Biochemist: The target is a MarR family transcriptional regulator from Actinomycetota, possibly just one domain of it.

Target sequence: MGFLLSQLGAANAKRFAEILAPVGLEPRQFAVLRHLAQAEGRSQQALADSLRIPPSRMVALIDELEERALVERRLNPDDRRARALFVTEAGREVLGRAMSLGMAHEGALCSVLRPGEREQLLDMLQRVAGSQGLQPGVHPELATGEPPPHP

Starting minibinder: MKKYTKKEQKRLTKEFLKQAEEKMQKARDAGLSDAETFDVGMAHMKAFNKKYGSGVVTFAPLWLAMDRVFA

In silico complex, binder last:
């Protein structure tokens, strides 16, 4: 099982990057945009802490997204030292397309499963991931920038 | 972006959530794929924000609707 998990993880990460290319997102950019979209108004530091991304790398990712007009920094009247981050209308459109493509990929990946088996597999994977202390929605490769190790 | 009171914002979010769940559940019951079902939710969020103001609902309530429909 462990070797298969390593193989599937590596194949899925590669395929996910290919799926995001048409919408112009790299996997790290997608993760930042998705996480911000769930909790807008957060500081750049708070976002970096939540995603376990080094501050200098987070600065670069936010700068890239802002240059493309997908996110914006707004002045926080309650904390003039920290800007609040928001997703733009264009950012919501790009994120929505990326999420739709990702869900289509998951559907294709699971197409070999019988009815009901996808839900069972998800439940089993969530329990195993929880036992290993993995955070929902936070990919280890995103936090370190390295692919998952082989067993 | 149109400003709403906290009470108005909660009402709009609950209304969106209920409508999104209903539309996405109907799509799933009709045999649409998960991606197509998600696209229904996205289209509703876009229409809802056009009617009530840009950004009035975010991905958070849409994600909750997805969790309830795909659970």
């Amino acid at each position: 099982m462990g070797f298969l998990l390593s193989q599937l993880g590596a194949a899925n990460a590669k395929r996910f990057a290919e799926i995001l290319a048409p919408v112009g997102l790299e996997p790290r950019q997608f993760a930042v945009l998705r996480h911000l979209a769930q909790a807008e108004g957060r500081s750049q530091q708070a976002l970096a802490d939540s995603l376990r991304i080094p501050p200098s790398r987070m600065v670069a990712l936010i700068d890239e997204l802002e240059e493309r007009a997908l996110v914006e920094r707004r002045l926080n009247p309650d904390d003039r030292r920290a800007r609040a981050l928001f997703v733009t209308e264009a950012g919501r459109e790009v994120l929505g397309r990326a999420m739709s493509l990702g869900m289509a990929h998951e559907g294709a990946l699971c197409s070999v499963l019988r009815p009901g088996e996808r839900e069972q597999l998800l439940d089993m994977l969530q329990r195993v991931a929880g036992s290993q202390g993995l955070q929902p929605g936070v990919h280890p490769e995103l936090a370190t920038g390295e692919p998952p190790p082989h067993p | 972006m149109k400003k709403y009171t906290k009470k108005e914002q909660k009402r709009l979010t609950k209304e969106f959530l209920k409508q999104a769940e209903e539309k996405m559940q109907k799509a799933r019951d009709a045999g649409l794929s998960d991606a197509e079902t998600f696209d229904v939710g996205m289209a509703h969020m876009k229409a809802f924000n056009k009617k009530y103001g840009s950004g009035v609902v975010t991905f958070a309530p849409l994600w909750l609707a997805m969790d309830r429909v795909f659970a």

Structural biologist: Every structure and binding outcome here is a computational prediction, not a measurement.

Biochemist: The first mutant is M66W, in the binder's third helix. What does Met66 touch, and what happens?

Structural biologist: The starting design has no reliable placement on the target, so its contacts are unknown. The replacement is predicted to destabilize the complex, and the mutant's placement is uncertain too.

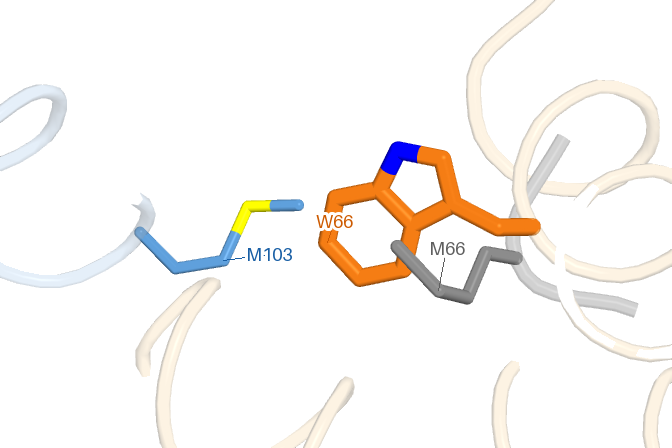
M66W near the target's Met103, with the old side chain gray, the new one orange and target residues blue. Here and below, any dashes link polar atoms that lie close in one sampled model; the description keeps to bonds found in a majority of the models.

Biochemist: What about F59Y with F70M, in the same helix?

Structural biologist: Neither phenylalanine has known partners. Predicted binding is weaker, and with no dependable pose I can't separate the two replacements.

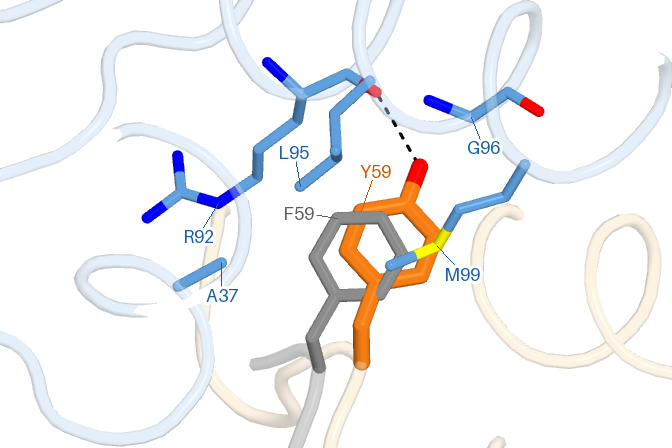
F59Y with the target's Ala37, Arg92, Leu95, Gly96 and Met99.

Biochemist: And A35T, in the binder's second helix?

Structural biologist: Ala35 has no assignable contacts, and threonine is predicted to destabilize the complex. The pose stays unresolved. Threonine's branched side chain generally suits helices less well, which might contribute.

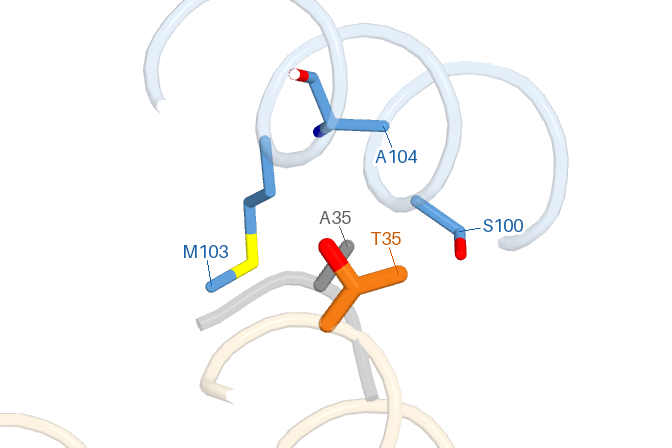
A35T with the target's Ser100, Met103 and Ala104.

Biochemist: K46E reverses a charge on that helix. What follows?

Structural biologist: I can't name a partner for Lys46 in the starting design. With glutamate, predicted binding is weaker, and there is no settled interface to explain why.

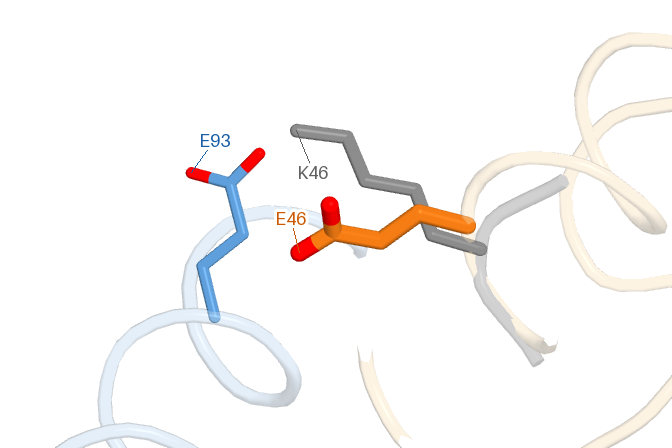
K46E beside the target's Glu93.

Biochemist: Suppose the second helix gives up an aromatic ring, with F38L?

Structural biologist: Phe38's contacts are likewise undefined. Leucine is predicted to destabilize the complex, and the binder's position remains in doubt.

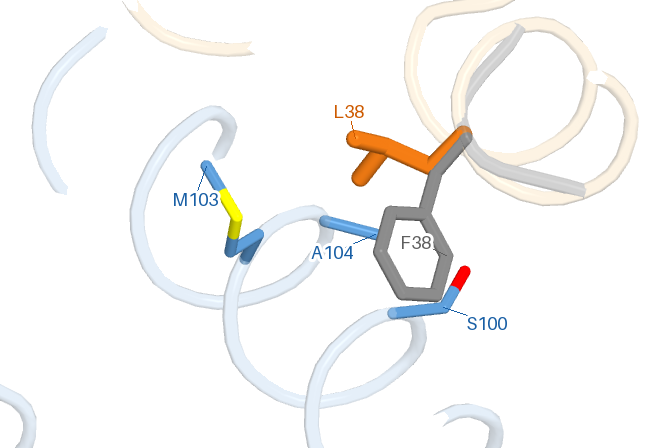
F38L, with the old binder overlaid on the new pose, near the target's Ser100, Met103 and Ala104.

Biochemist: How about S54V, in the loop between the second and third helices?

Structural biologist: Ser54 has no established partner. Predicted binding is weaker with valine. A polar hydroxyl is gone, but without a credible pose I can't say whether that matters.

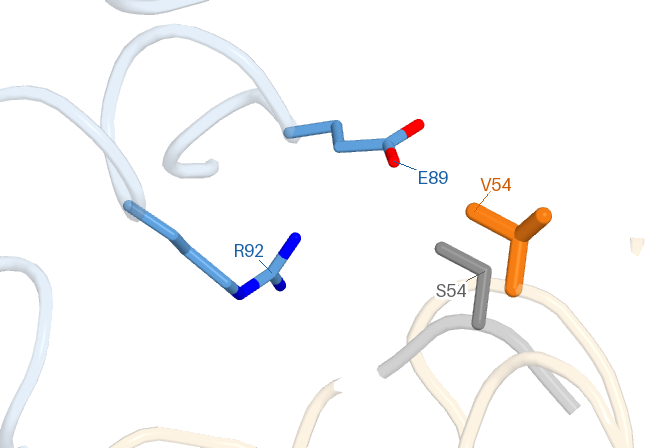
S54V near the target's Glu89 and Arg92.

Biochemist: And M42L, back in the second helix?

Structural biologist: What Met42 touches is unclear. This replacement is predicted to destabilize the complex and yields no trustworthy contacts. The starting design is still the incumbent.

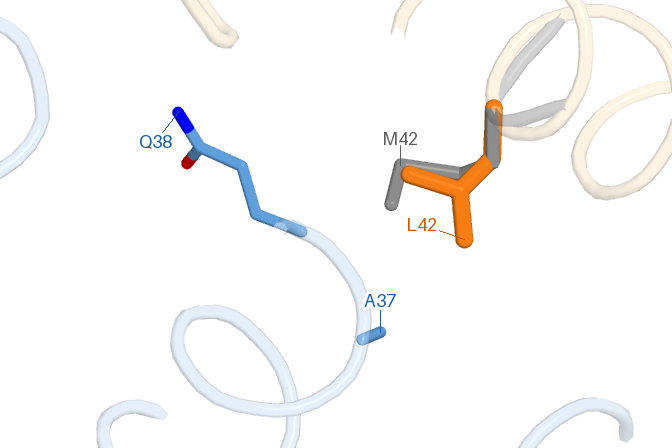
M42L, with the old binder overlaid on the new pose, near the target's Ala37 and Gln38.

Biochemist: D34E lengthens an acidic side chain in that helix. What does it do?

Structural biologist: Asp34 has no defined contacts. Predicted binding is stronger, and this mutant becomes the incumbent. The binder now takes a definite position, with its Glu34 forming a salt bridge to the target's Arg118. The extra methylene probably lets the carboxylate reach the arginine.

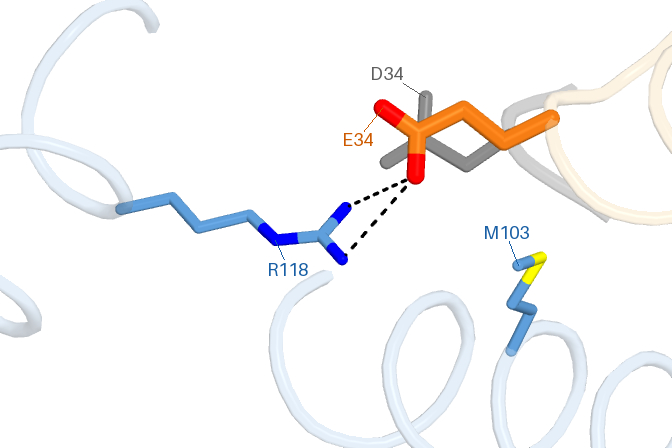
D34E with the target's Met103 and Arg118.

Biochemist: With Glu34 in place, how does K46E fare?

Structural biologist: Here the binder's Lys46 makes a salt bridge with the target's Glu93. The reversal is predicted to destabilize the complex, and the pose becomes uncertain. It plausibly swaps an attraction for repulsion between acids.

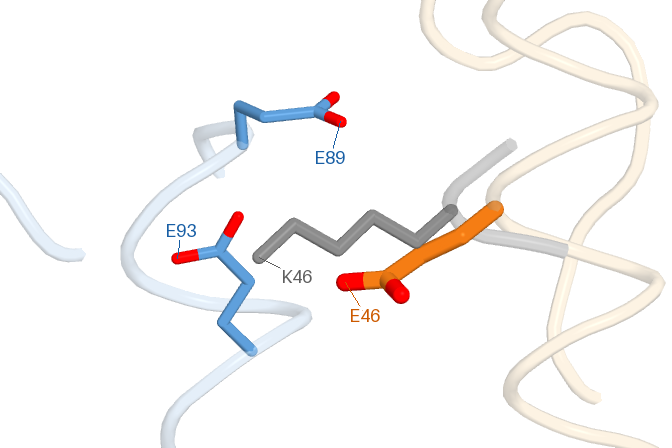
K46E with the target's Glu89 and Glu93.

Biochemist: And F38L on this incumbent?

Structural biologist: The binder's Phe38 lies against Gly96, Met99, Ser100 and Met103 along a target helix. Predicted binding is much weaker, with no reliable placement left. Glycine's lack of a side chain leaves room for a flat ring, and leucine probably can't cover the same surface.

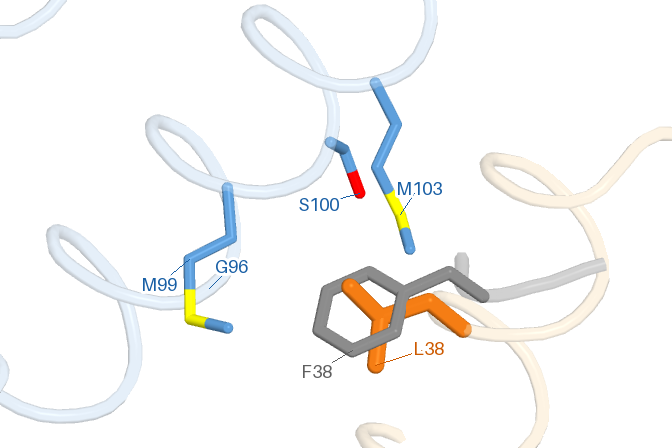
F38L with the target's Gly96, Met99, Ser100 and Met103.

Biochemist: What if F38T is combined with F59Y?

Structural biologist: Phe38 covers that same patch, while the binder's Phe59 rests on the target's Arg92, Leu95, Gly96 and Met99. Together the replacements are predicted to destabilize the complex, and the pose is lost. Threonine may cover too little, or tyrosine's hydroxyl may fit poorly; either could be responsible.

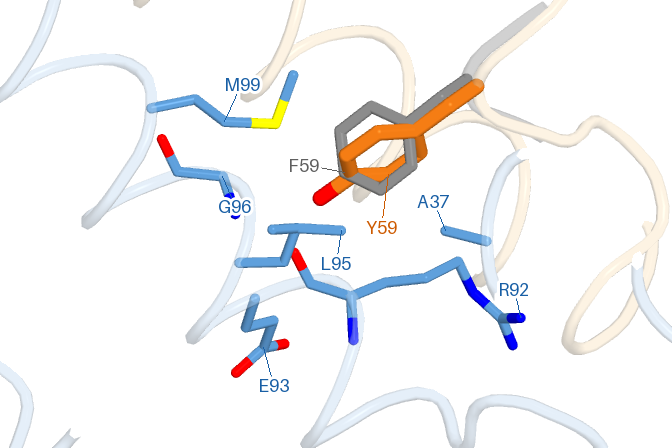
F59Y, with the mutant overlaid on the earlier design's pose, near the target's Ala37, Arg92, Glu93, Leu95, Gly96 and Met99.

Biochemist: And F38Y with K46G?

Structural biologist: These alter the ring over the target's Gly96 and Met99 and the lysine paired with its Glu93. Predicted binding is far weaker, and no clear pose emerges. Glycine can't make the salt bridge and may loosen the helix, while the added hydroxyl may crowd the patch. I can't apportion the loss.

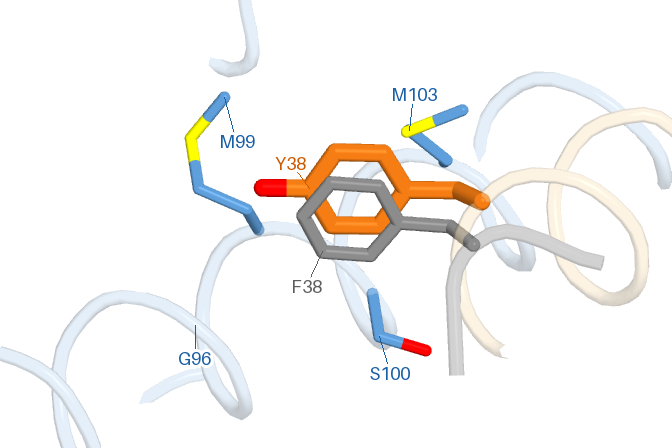
F38Y with the target's Gly96, Met99, Ser100 and Met103.

Biochemist: M42W puts a large ring on the second helix. What comes of it?

Structural biologist: In the incumbent, Met42 touches only the target's Gly96. Tryptophan is predicted to stabilize the complex and is carried forward. It spreads across the target's Glu93, Gly96 and Arg97, its broad indole probably lying over the glycine and against the carbon chains of the charged neighbors.

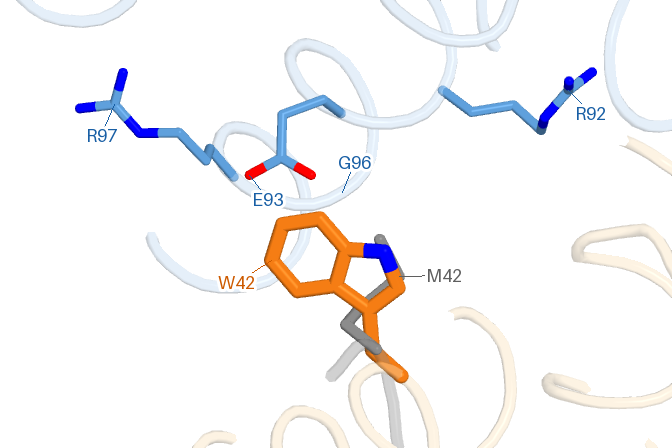
M42W with the target's Arg92, Glu93, Gly96 and Arg97.

Biochemist: What about A35Q?

Structural biologist: The binder's Ala35 sits against the target's Met103 and Ala104. Predicted binding is essentially unchanged, so the incumbent keeps alanine. Glutamine still touches Ala104 and hydrogen-bonds to the target's Ser100, but leaves Met103. The gain and loss may cancel.

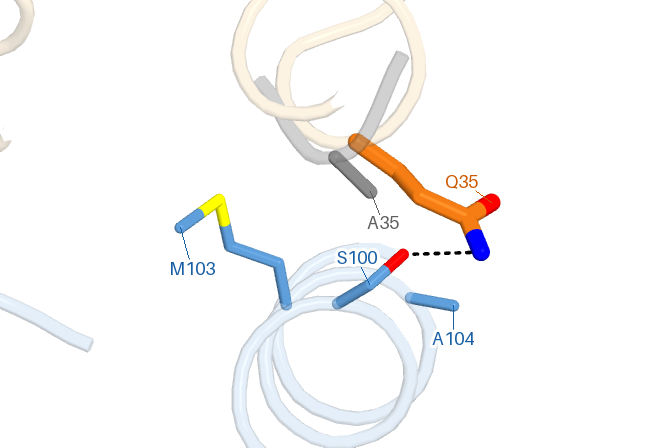
A35Q with the target's Ser100, Met103 and Ala104.

Biochemist: How does W42I compare?

Structural biologist: Trp42 spans the target's Glu93, Gly96 and Arg97. Isoleucine is predicted to destabilize the complex greatly, leaving the binder's placement unresolved. Being hydrophobic seems insufficient here: a compact, branched side chain probably lacks the reach of methionine or tryptophan.

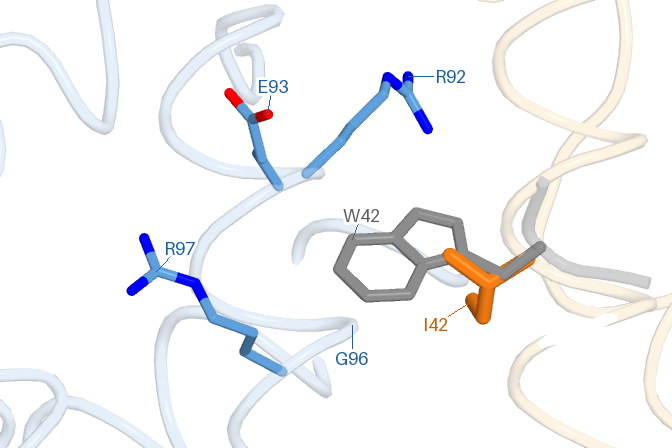
W42I with the target's Arg92, Glu93, Gly96 and Arg97.

Biochemist: And W63F, in the third helix?

Structural biologist: The binder's Trp63 contacts the target's Met99 and Met103. With phenylalanine, predicted binding is stronger, giving a new incumbent. Phe63 keeps Met99, gives up Met103 and meets Arg34 and Gln38 on another target helix. The smaller ring may fit better between those helices.

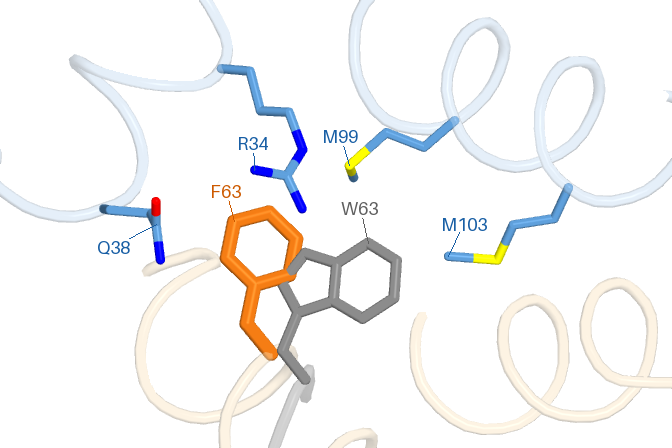
W63F with the target's Arg34, Gln38, Met99 and Met103.

Biochemist: What happens with R28Y in the first helix plus S54E in the loop?

Structural biologist: Arg28 has no persistent target contact, and Ser54 hydrogen-bonds to the target's Arg92. The pair is predicted to stabilize the complex, and both join the incumbent. Tyr28 makes no lasting contact either. Glu54 forms a salt bridge with Arg92 and touches the target's Glu89 despite their like charges, while the binder's Phe70 now meets the target's Met103. The salt bridge is a plausible contributor, but neither replacement is tested alone.

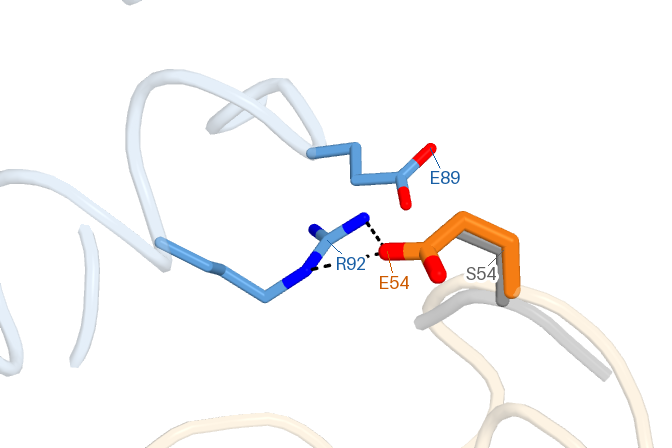
S54E with the target's Glu89 and Arg92.

Biochemist: What does W42D do?

Structural biologist: It removes the indole lying across the target's Glu93, Gly96 and Arg97. Predicted binding is much weaker. Aspartate only grazes Gly96, so the loss probably reflects missing surface, perhaps compounded by a negative charge near Glu93.

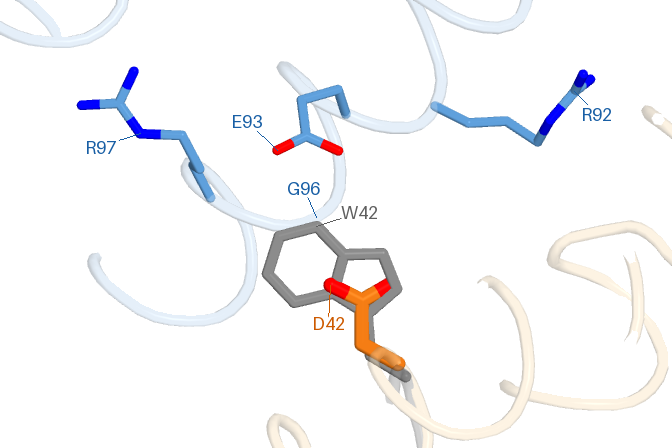
W42D with the target's Arg92, Glu93, Gly96 and Arg97.

Biochemist: And W42T?

Structural biologist: Threonine replaces the same ring over that patch and is predicted to destabilize the complex, though less severely than aspartate. It too just brushes the target's Gly96. Short side chains seem unable to cover this site, although the contacts don't explain why threonine's penalty is milder than isoleucine's.

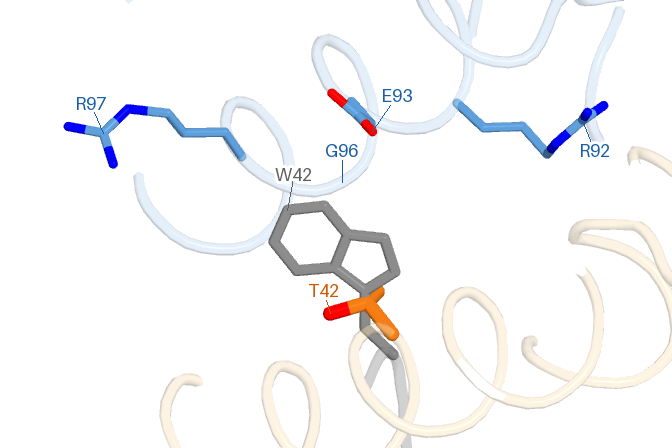
W42T with the target's Arg92, Glu93, Gly96 and Arg97.

Biochemist: Which design comes out best overall?

Structural biologist: The one carrying R28Y, D34E, M42W, S54E and W63F. Its predicted binding is far stronger than the starting design's, and its interface is modelled with confidence.

Final sequence: MKKYTKKEQKRLTKEFLKQAEEKMQKAYDAGLSEAETFDVGWAHMKAFNKKYGEGVVTFAPLFLAMDRVFA

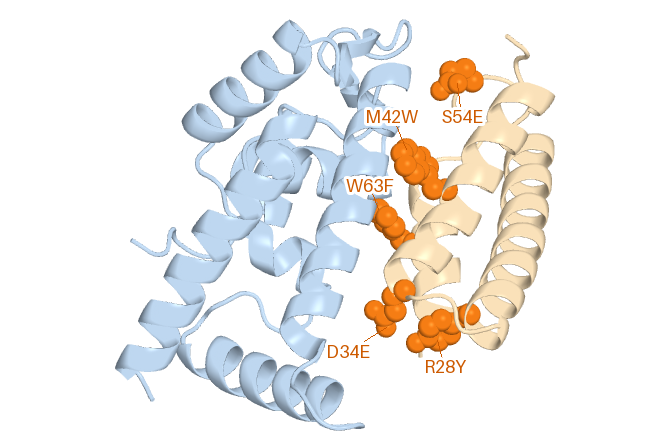
The final complex, with the target pale blue, the binder pale orange and side chains that differ from the start as orange spheres.

Biochemist: So what does this target want from a binder?

Structural biologist: The predictions favor aromatic rings around the target's Gly96 and Met99. In the binder, that means phenylalanine at 38 and tryptophan at 42, with Phe59 against the target's Ala37, Arg92, Leu95 and Gly96. At 63 they prefer phenylalanine to tryptophan, so size has to match the site. The binder's Ala35, Met66 and Phe70 cover the target's Met103, though glutamine is tolerated at 35.

Around that core, they favor complementary charges: the binder's Glu34 for the target's Arg118, Lys46 for Glu93 and, less certainly, Glu54 for Arg92. The binder's Asp39 adds a hydrogen bond to the target's Ser100, though its importance is untested.

On the binder, the predictions argue against shortening Glu34 to aspartate, putting an acid at 46, trading the ring at 38 for leucine, or placing a short or branched side chain at 42. Tyrosine at 38 or 59 is suspect too, but appears only alongside other replacements.